Designing a nanobody against a FAS1-like dehydratase domain

The binder covers a surface where helices lie beside a stretch of beta strand on its target, a FAS1-like dehydratase domain-containing protein from Alkalihalophilus. All structures and outcomes here are computed: effects on binding are predictions from modelled interfaces, not measurements.

The target sequence is: MRINRSHNYTPFKIEQGKVREFARSLGLTNPIYYDQQAAIEKEYRGVVAPPTFATVIDYTNQRDIYQFFKELNLSPQHVLHGELEYEYVRDMFSGDTISAEVTLEREVVKQKKTFYYTKTIYHNQFGELVLIARSTIIDIKGGGHES

The starting nanobody is: QVQLVESGGGLVQPGGSLRLSCAASGSISRLSIMGWYRQAPGKQRELVAHIFYGGMALYADSVKGRFTISRDNAKNTVYLQMNSLKPEDTAVYYCNEMIATGVSKHKIILKQGESWGQGTQVTVSS

Modelled complex:
Amino acid sequence: MRINRSHNYTPFKIEQGKVREFARSLGLTNPIYYDQQAAIEKEYRGVVAPPTFATVIDYTNQRDIYQFFKELNLSPQHVLHGELEYEYVRDMFSGDTISAEVTLEREVVKQKKTFYYTKTIYHNQFGELVLIARSTIIDIKGGGHES
Amino acid sequence: QVQLVESGGGLVQPGGSLRLSCAASGSISRLSIMGWYRQAPGKQRELVAHIFYGGMALYADSVKGRFTISRDNAKNTVYLQMNSLKPEDTAVYYCNEMIATGVSKHKIILKQGESWGQGTQVTVSS
């Protein structure tokens, strides 16, 4: 049983350029997302990552989730992502180094599909919890063409 | 769920280039994340690149510097420009979206589209 096995991802540094690019793509206008001096005047340690920046952080780790599965001796033939949930606990800022640990919490077999439920806990360089991500990964056994 | 159709694959020599297209049947949400994936025979499907509505892109390490994902929101189309192709890029390429199904101040929920197209075959051989 591979339940509760865990894996640490390579730490992710939040780069100001990426935060600015993401904020612009959302149409955000508050200078705390763009201008380090504006953020410092509000007593933040860097530009503020918008809450949805969690998707950028988690997707940067996508190769690590597949490596995690290999370490568990799981080689799903047809892997699909089902659902991703992000819970924002604490603000993140440019310059933060974000560490992550993924755990396989459940494995469920239904109707020729195997569902893997993972939970990833993210901490900043101070050990503070910043983000919780939950993912469903689906292996469709004997699968072919989707319709 | 938006229907996605891949095209643009083909047979090329190493070092060659191809441009793949992913046409969507309807509008794609601003919070959705579009992606290109690939699957070689006997291997699991892997992420190649993601693109957010506003054009920010993320790439798998194996394709960084060689592939460029882009999107034309007016045409509901996502592209993958593939340069400096290698035999290990041989695969069926698929596009799919992560659809935002729940959004709140403290939480976002994305769901991968359940339907995959037929894909487009890319073969790189000398």

Numbering runs sequentially along each chain, without an antibody scheme. At the start, the binder's CDR1 and CDR2 loops meet the helical patch around target Phe22, Thr55 and Tyr59, while CDR3 runs along the strand from target His81 to Tyr88. Each round makes several substitutions in the parent, the best design so far.

1. Would changing glycine 54 to leucine, lysine 107 to asparagine, leucine 110 to isoleucine and glutamine 112 to leucine strengthen the binder's grip? No, the predicted grip is far weaker, and the parent stays. The variant has no reliable placement, so only the old contacts offer clues. Binder Lys107 forms a salt bridge with target Glu85, which neutral asparagine cannot reproduce. Binder Gln112 hydrogen-bonds to the backbone of target His81, and leucine has no polar side chain to offer. Either loss could matter.

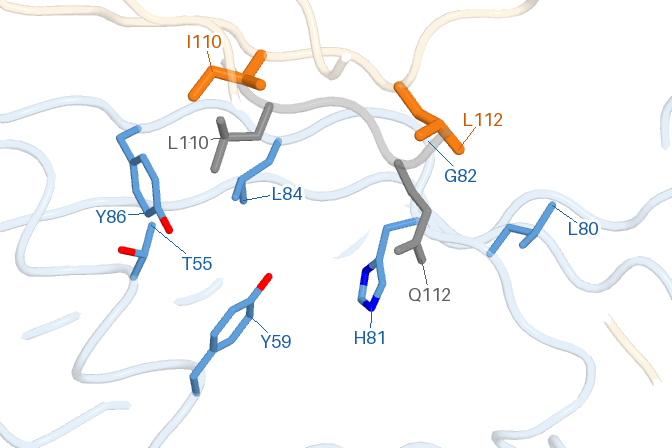
Binder leucine 110 to isoleucine and glutamine 112 to leucine near target His81, Gly82 and Leu84, with old side chains gray, new ones orange and target residues blue. Here and below, any dashes link polar atoms that lie close in one sampled model; some don't hold up in repeat predictions, and the text doesn't count them.

2. Does changing histidine 50 to leucine, histidine 106 to leucine and isoleucine 109 to methionine compromise recognition of the target? Yes, predicted recognition suffers, and the parent is kept. Binder Leu50 still rests against target Tyr59, and Leu106 retains the backbone hydrogen bond to target Tyr88. In CDR3, however, Met109 touches only target Glu85, where isoleucine also reaches Glu83. Binder Ile33 and Ile108 lose contacts too. Isoleucine's branched shape, which favors strands, may suit position 109 better.

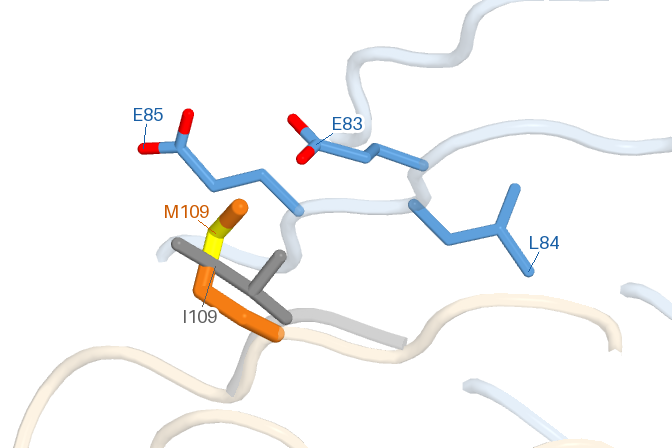
Binder isoleucine 109 to methionine beside target Glu83, Leu84 and Glu85.

3. Does the variant with glycine 54 to alanine, leucine 58 to alanine, lysine 105 to glutamate and leucine 110 to tyrosine improve binding? No, it is a predicted regression and is set aside. Binder Tyr110 gains contact with target Thr55, Leu84 and Tyr86, Ala54 meets target Ser25, and position 105 stays peripheral. But Ala58 gives up leucine's contact with target Tyr59, and binder Gln112 loses its backbone bond to target Gly82. These losses may outweigh the gains, which also include a salt bridge from binder Asp61 to target Arg63.

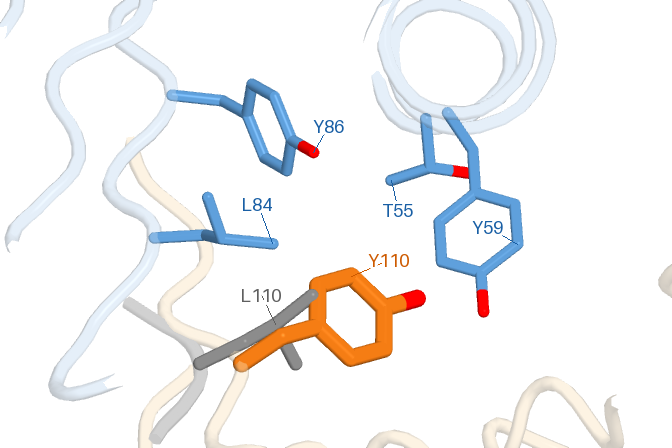
Binder leucine 110 to tyrosine among target Thr55, Tyr59, Leu84 and Tyr86.

4. Would isoleucine 33 to proline, isoleucine 108 to leucine and leucine 110 to alanine tighten the hold on the target? No, the predicted hold is much weaker, with no dependable binding arrangement, so the parent stands. In the parent, binder Ile33 touches target Tyr59, while Ile108 and Leu110 pair backbone to backbone with target Tyr86 and Leu84. Proline may distort CDR1, and alanine, which favors strands less than leucine does, may loosen the pairing.

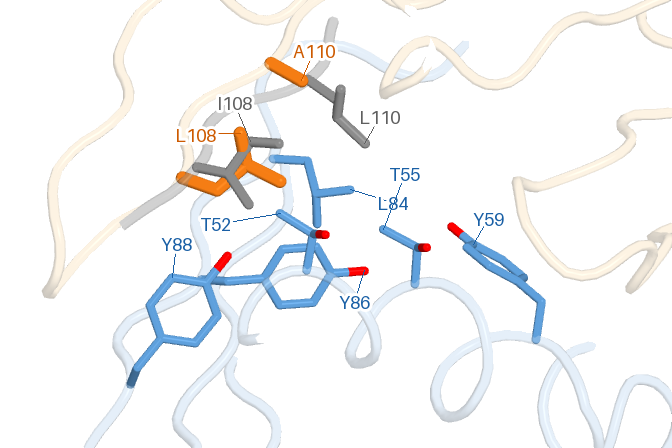
Binder isoleucine 108 to leucine and leucine 110 to alanine near target Leu84, Tyr86 and Tyr88.

5. Do leucine 58 to tyrosine, isoleucine 108 to valine and leucine 110 to alanine impair recognition? Yes, severely in the prediction: the variant finds no convincing fit and is dropped. Valine keeps isoleucine's branching but offers less surface to target Tyr86 and Tyr88, and tyrosine adds bulk where binder Leu58 meets target Tyr59. Binder Ala110 is shared with round 4, making it a suspect, though both rounds also alter position 108.

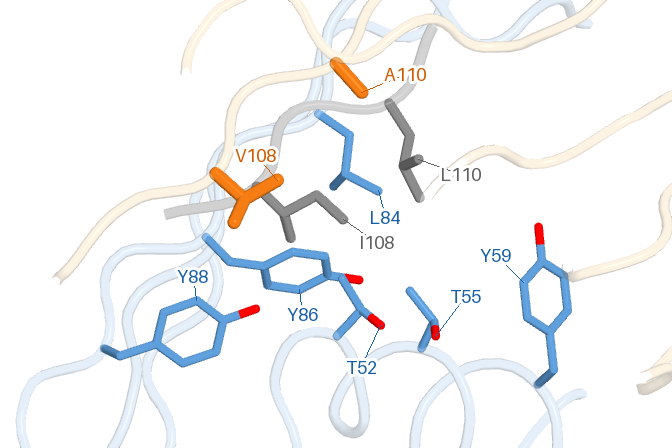
Binder isoleucine 108 to valine and leucine 110 to alanine near target Thr52, Leu84, Tyr86 and Tyr88.

6. Is the variant with phenylalanine 52 to tyrosine and alanine 100 to glutamate a better binder? Yes, it is a predicted improvement and becomes the parent. In CDR2, Phe52 lies against target Phe22, Thr55 and Val56. Tyrosine keeps the aromatic contact with Phe22 and hydrogen-bonds to Thr55, plausibly suiting a greasy patch with a polar spot. Binder Leu47 also reaches target Tyr59. Position 100 makes no lasting contact before or after, although an indirect contribution is possible.

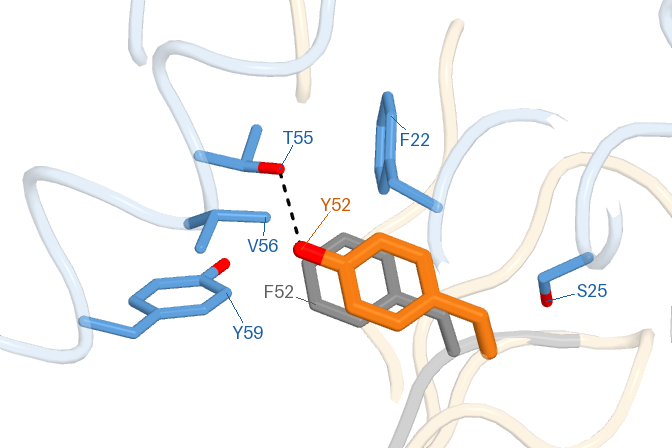
Binder phenylalanine 52 to tyrosine beside target Phe22, Thr55 and Val56.

7. Would tyrosine 52 to aspartate, lysine 107 to arginine, isoleucine 108 to glutamate and isoleucine 109 to glycine strengthen the grip? No, the modelled grip weakens greatly, no trustworthy complex emerges, and the parent remains. Arginine preserves the charge facing target Glu85. Aspartate, though, removes the ring beside target Phe22, glutamate puts a charge where binder Ile108 meets target Thr52 and Tyr88, and glycine makes the paired strand more flexible. Any of these could be costly.

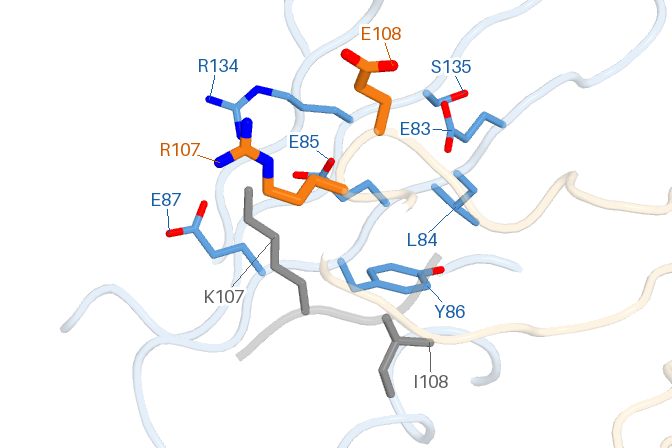
Binder lysine 107 to arginine and isoleucine 108 to glutamate near target Glu85, Tyr86 and Glu87, with the variant laid onto the parent's pose.

8. Do isoleucine 33 to leucine and leucine 58 to methionine compromise recognition? Yes, computed recognition declines, and neither is retained. Binder position 33 trades target Thr55 for Tyr59, while Met58 keeps Tyr59 but loses leucine's contact with target Val56. Both substitutions remain hydrophobic, which suggests that shape matters along this helix as well as greasiness.

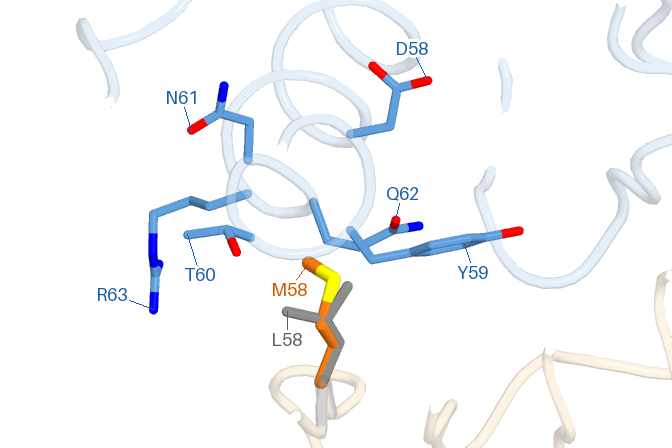
Binder leucine 58 to methionine near target Tyr59 and Thr60, with the old binder laid onto the new pose.

9. Does the variant with histidine 50 to methionine, histidine 106 to asparagine and lysine 111 to asparagine represent an improvement? Yes, predicted binding improves, and all three carry forward. Binder His50 only grazes target Tyr59 in the parent, whereas flexible, nonpolar Met50 settles against it. Binder Asn111 makes closer contact with target Glu83 than lysine does, and Asn106 preserves the backbone bond to target Tyr88. A snugger fit at both helix and strand may explain the gain.

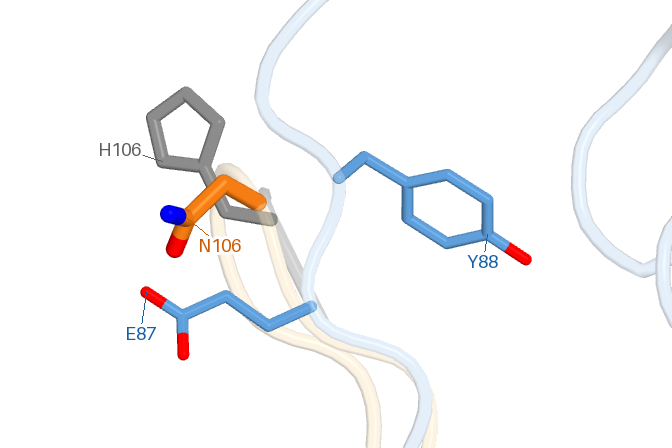
Binder histidine 106 to asparagine beside target Glu87 and Tyr88.

10. Would tyrosine 52 to proline and asparagine 111 to tyrosine give a firmer hold? No, the predicted hold is far weaker, without a credible placement, and the parent is unchanged. Proline removes the ring and hydroxyl that engage target Phe22 and Thr55, and it constrains the CDR2 backbone. Binder Tyr111 may also be too bulky beside target Glu83, so the cause is unresolved.

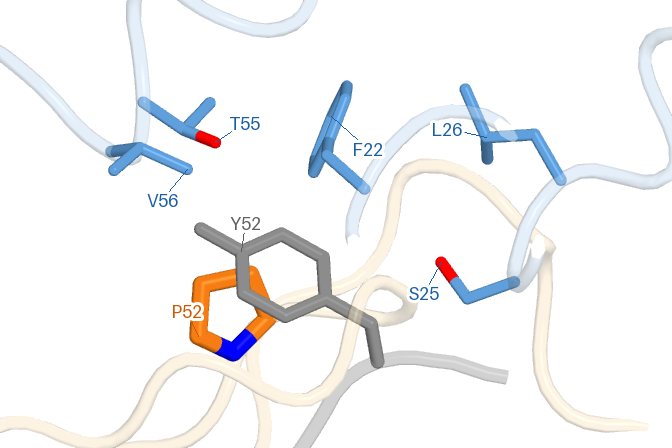
Binder tyrosine 52 to proline near target Phe22, Ser25 and Thr55.

11. Do methionine 56 to histidine and isoleucine 108 to asparagine harm recognition? Yes, predicted recognition falls sharply, the position on the target becomes uncertain, and the variant is discarded. Binder Met56 nestles among target Lys18, Glu21, Phe22 and Val56, while Ile108 fits against target Pro51, Thr52 and Tyr88. More polar side chains probably fill these two niches less well.

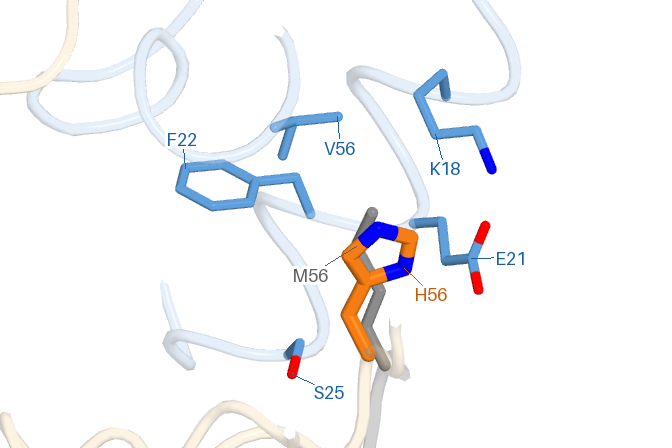
Binder methionine 56 to histidine among target Lys18, Glu21, Phe22 and Val56, with the variant laid onto the parent's pose.

12. Does the variant with glycine 55 to arginine, isoleucine 109 to leucine and leucine 110 to valine bind better? No, it is a large predicted regression, and the parent stays. The binder shifts, and the backbone hydrogen bonds from its residues 54, 55 and 56 to target Ser25 all disappear, though binder Tyr53 moves against target Phe22 and Ser25. Glycine may permit a turn that arginine cannot adopt. Binder Leu109 keeps isoleucine's partners, but the shorter Val110 loses side-chain contact with target Leu84.

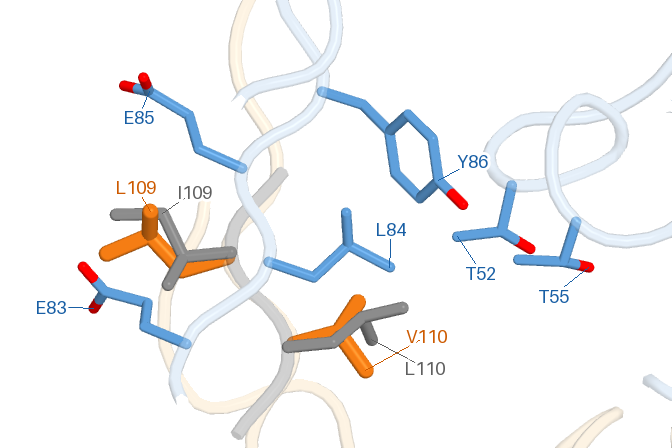
Binder leucine 110 to valine and isoleucine 109 to leucine along target Glu83, Leu84, Glu85 and Tyr86.

13. Would methionine 50 to tyrosine, tyrosine 52 to phenylalanine and lysine 107 to histidine strengthen the grip? No, the predicted grip is much weaker, and none is kept. Binder Tyr50 still meets target Tyr59. Phe52 gains target Val56 but cannot hydrogen-bond to Thr55, and binder Met56 loses its bond to target Ser25. Binder His107 hydrogen-bonds to target Glu85 but, being mostly neutral, may complement this acidic stretch less well than lysine. These modest changes do not fully explain so large a drop.

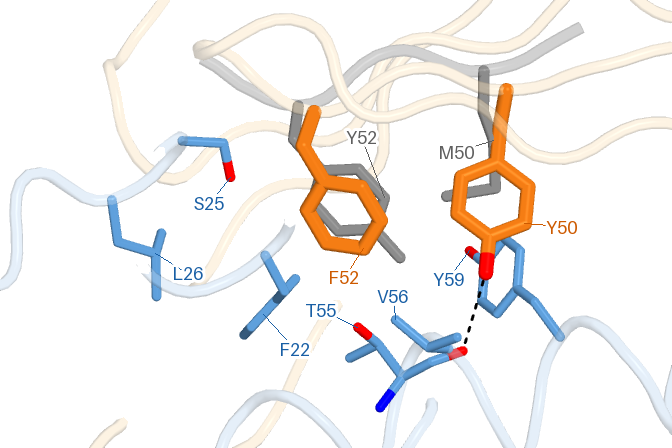
Binder tyrosine 52 to phenylalanine and methionine 50 to tyrosine near target Phe22, Thr55, Val56 and Tyr59.

14. Do isoleucine 33 to tryptophan, isoleucine 99 to glutamate, glutamine 112 to tryptophan and glycine 113 to tyrosine compromise recognition? No, predicted recognition improves, and this variant becomes the parent. Where binder Ile33 touches only target Thr55, Trp33 spans Phe22, Thr55, Val56 and Tyr59 and hydrogen-bonds to Thr55, a bond that binder Tyr52 gives up. Binder Trp112 keeps target His81 and adds Leu84, and framework Tyr37 engages target Gln62 and Tyr66. Positions 99 and 113 stay out of regular contact. The broad indole rings are likely contributors, though neither is tested alone.

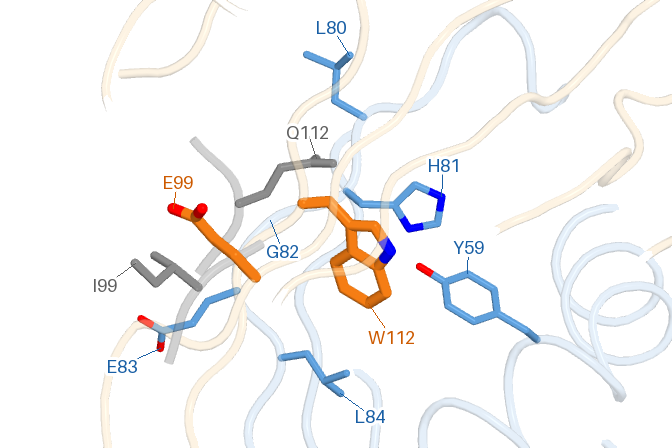
Binder glutamine 112 to tryptophan and isoleucine 99 to glutamate, shown with target Tyr59, His81 and Leu84.

15. Is the variant with methionine 50 to tyrosine and glutamate 114 to tyrosine an improvement? No, it is a predicted regression, and the parent is retained. Binder Tyr114 lies against target Leu80 and His81 and hydrogen-bonds to the His81 backbone, where glutamate only brushes the surface. Binder Tyr50 keeps target Tyr59, but Tyr37 loses its hold on target Gln62 and Tyr66. Tyr50 also appears in round 13, so its bulk may be unhelpful, although it is never isolated.

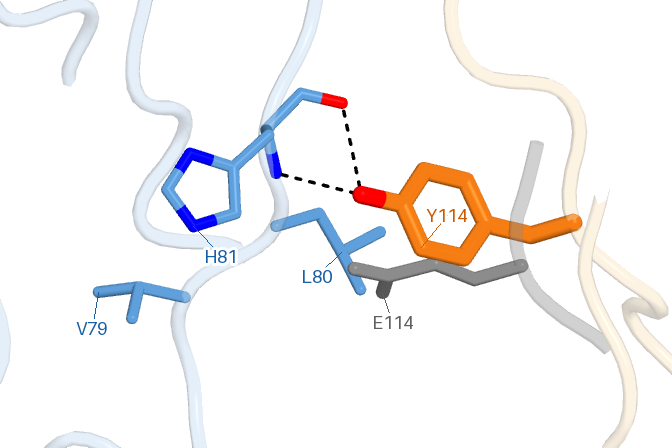
Binder glutamate 114 to tyrosine beside target Val79, Leu80 and His81.

The best design overall comes from round 14 and also carries the substitutions of rounds 6 and 9. It is predicted to bind far better than the starting nanobody, with a confidently modelled interface.

Its sequence is: QVQLVESGGGLVQPGGSLRLSCAASGSISRLSWMGWYRQAPGKQRELVAMIYYGGMALYADSVKGRFTISRDNAKNTVYLQMNSLKPEDTAVYYCNEMEETGVSKNKIILNWYESWGQGTQVTVSS

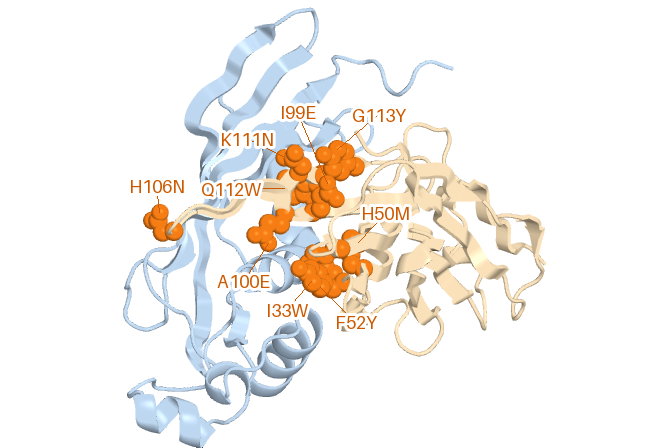
The whole final complex, with the target pale blue, the binder pale orange and side chains that differ from the start as orange spheres.

What does this target want from a binder? On the helical patch of target Phe22, Thr55, Val56 and Tyr59, the predictions favor aromatic binder residues, Trp33 and Tyr52, with a hydrogen bond to Thr55, supported by nonpolar Met50, Met56 and Leu58. They favor keeping binder Gly54 and Gly55, whose backbones bond to target Ser25, and framework Tyr37 against target Gln62 and Tyr66.

Along the target strand, they favor a CDR3 that pairs through the backbone at binder positions 106, 108 and 110. Hydrophobic Ile108 and Leu110 fit around target Leu84, Tyr86 and Tyr88, positive Lys107 faces Glu85, Ile109 lies across Glu83 and Glu85, and Trp112 covers His81 and Leu84. Every variant altering binder positions 107 to 110 is predicted to bind worse, though always with other substitutions present. The predictions therefore argue against shrinking that segment's side chains or making its hydrophobic ones polar, against proline at 33 or 52, and against gaining a local contact at the expense of established ones.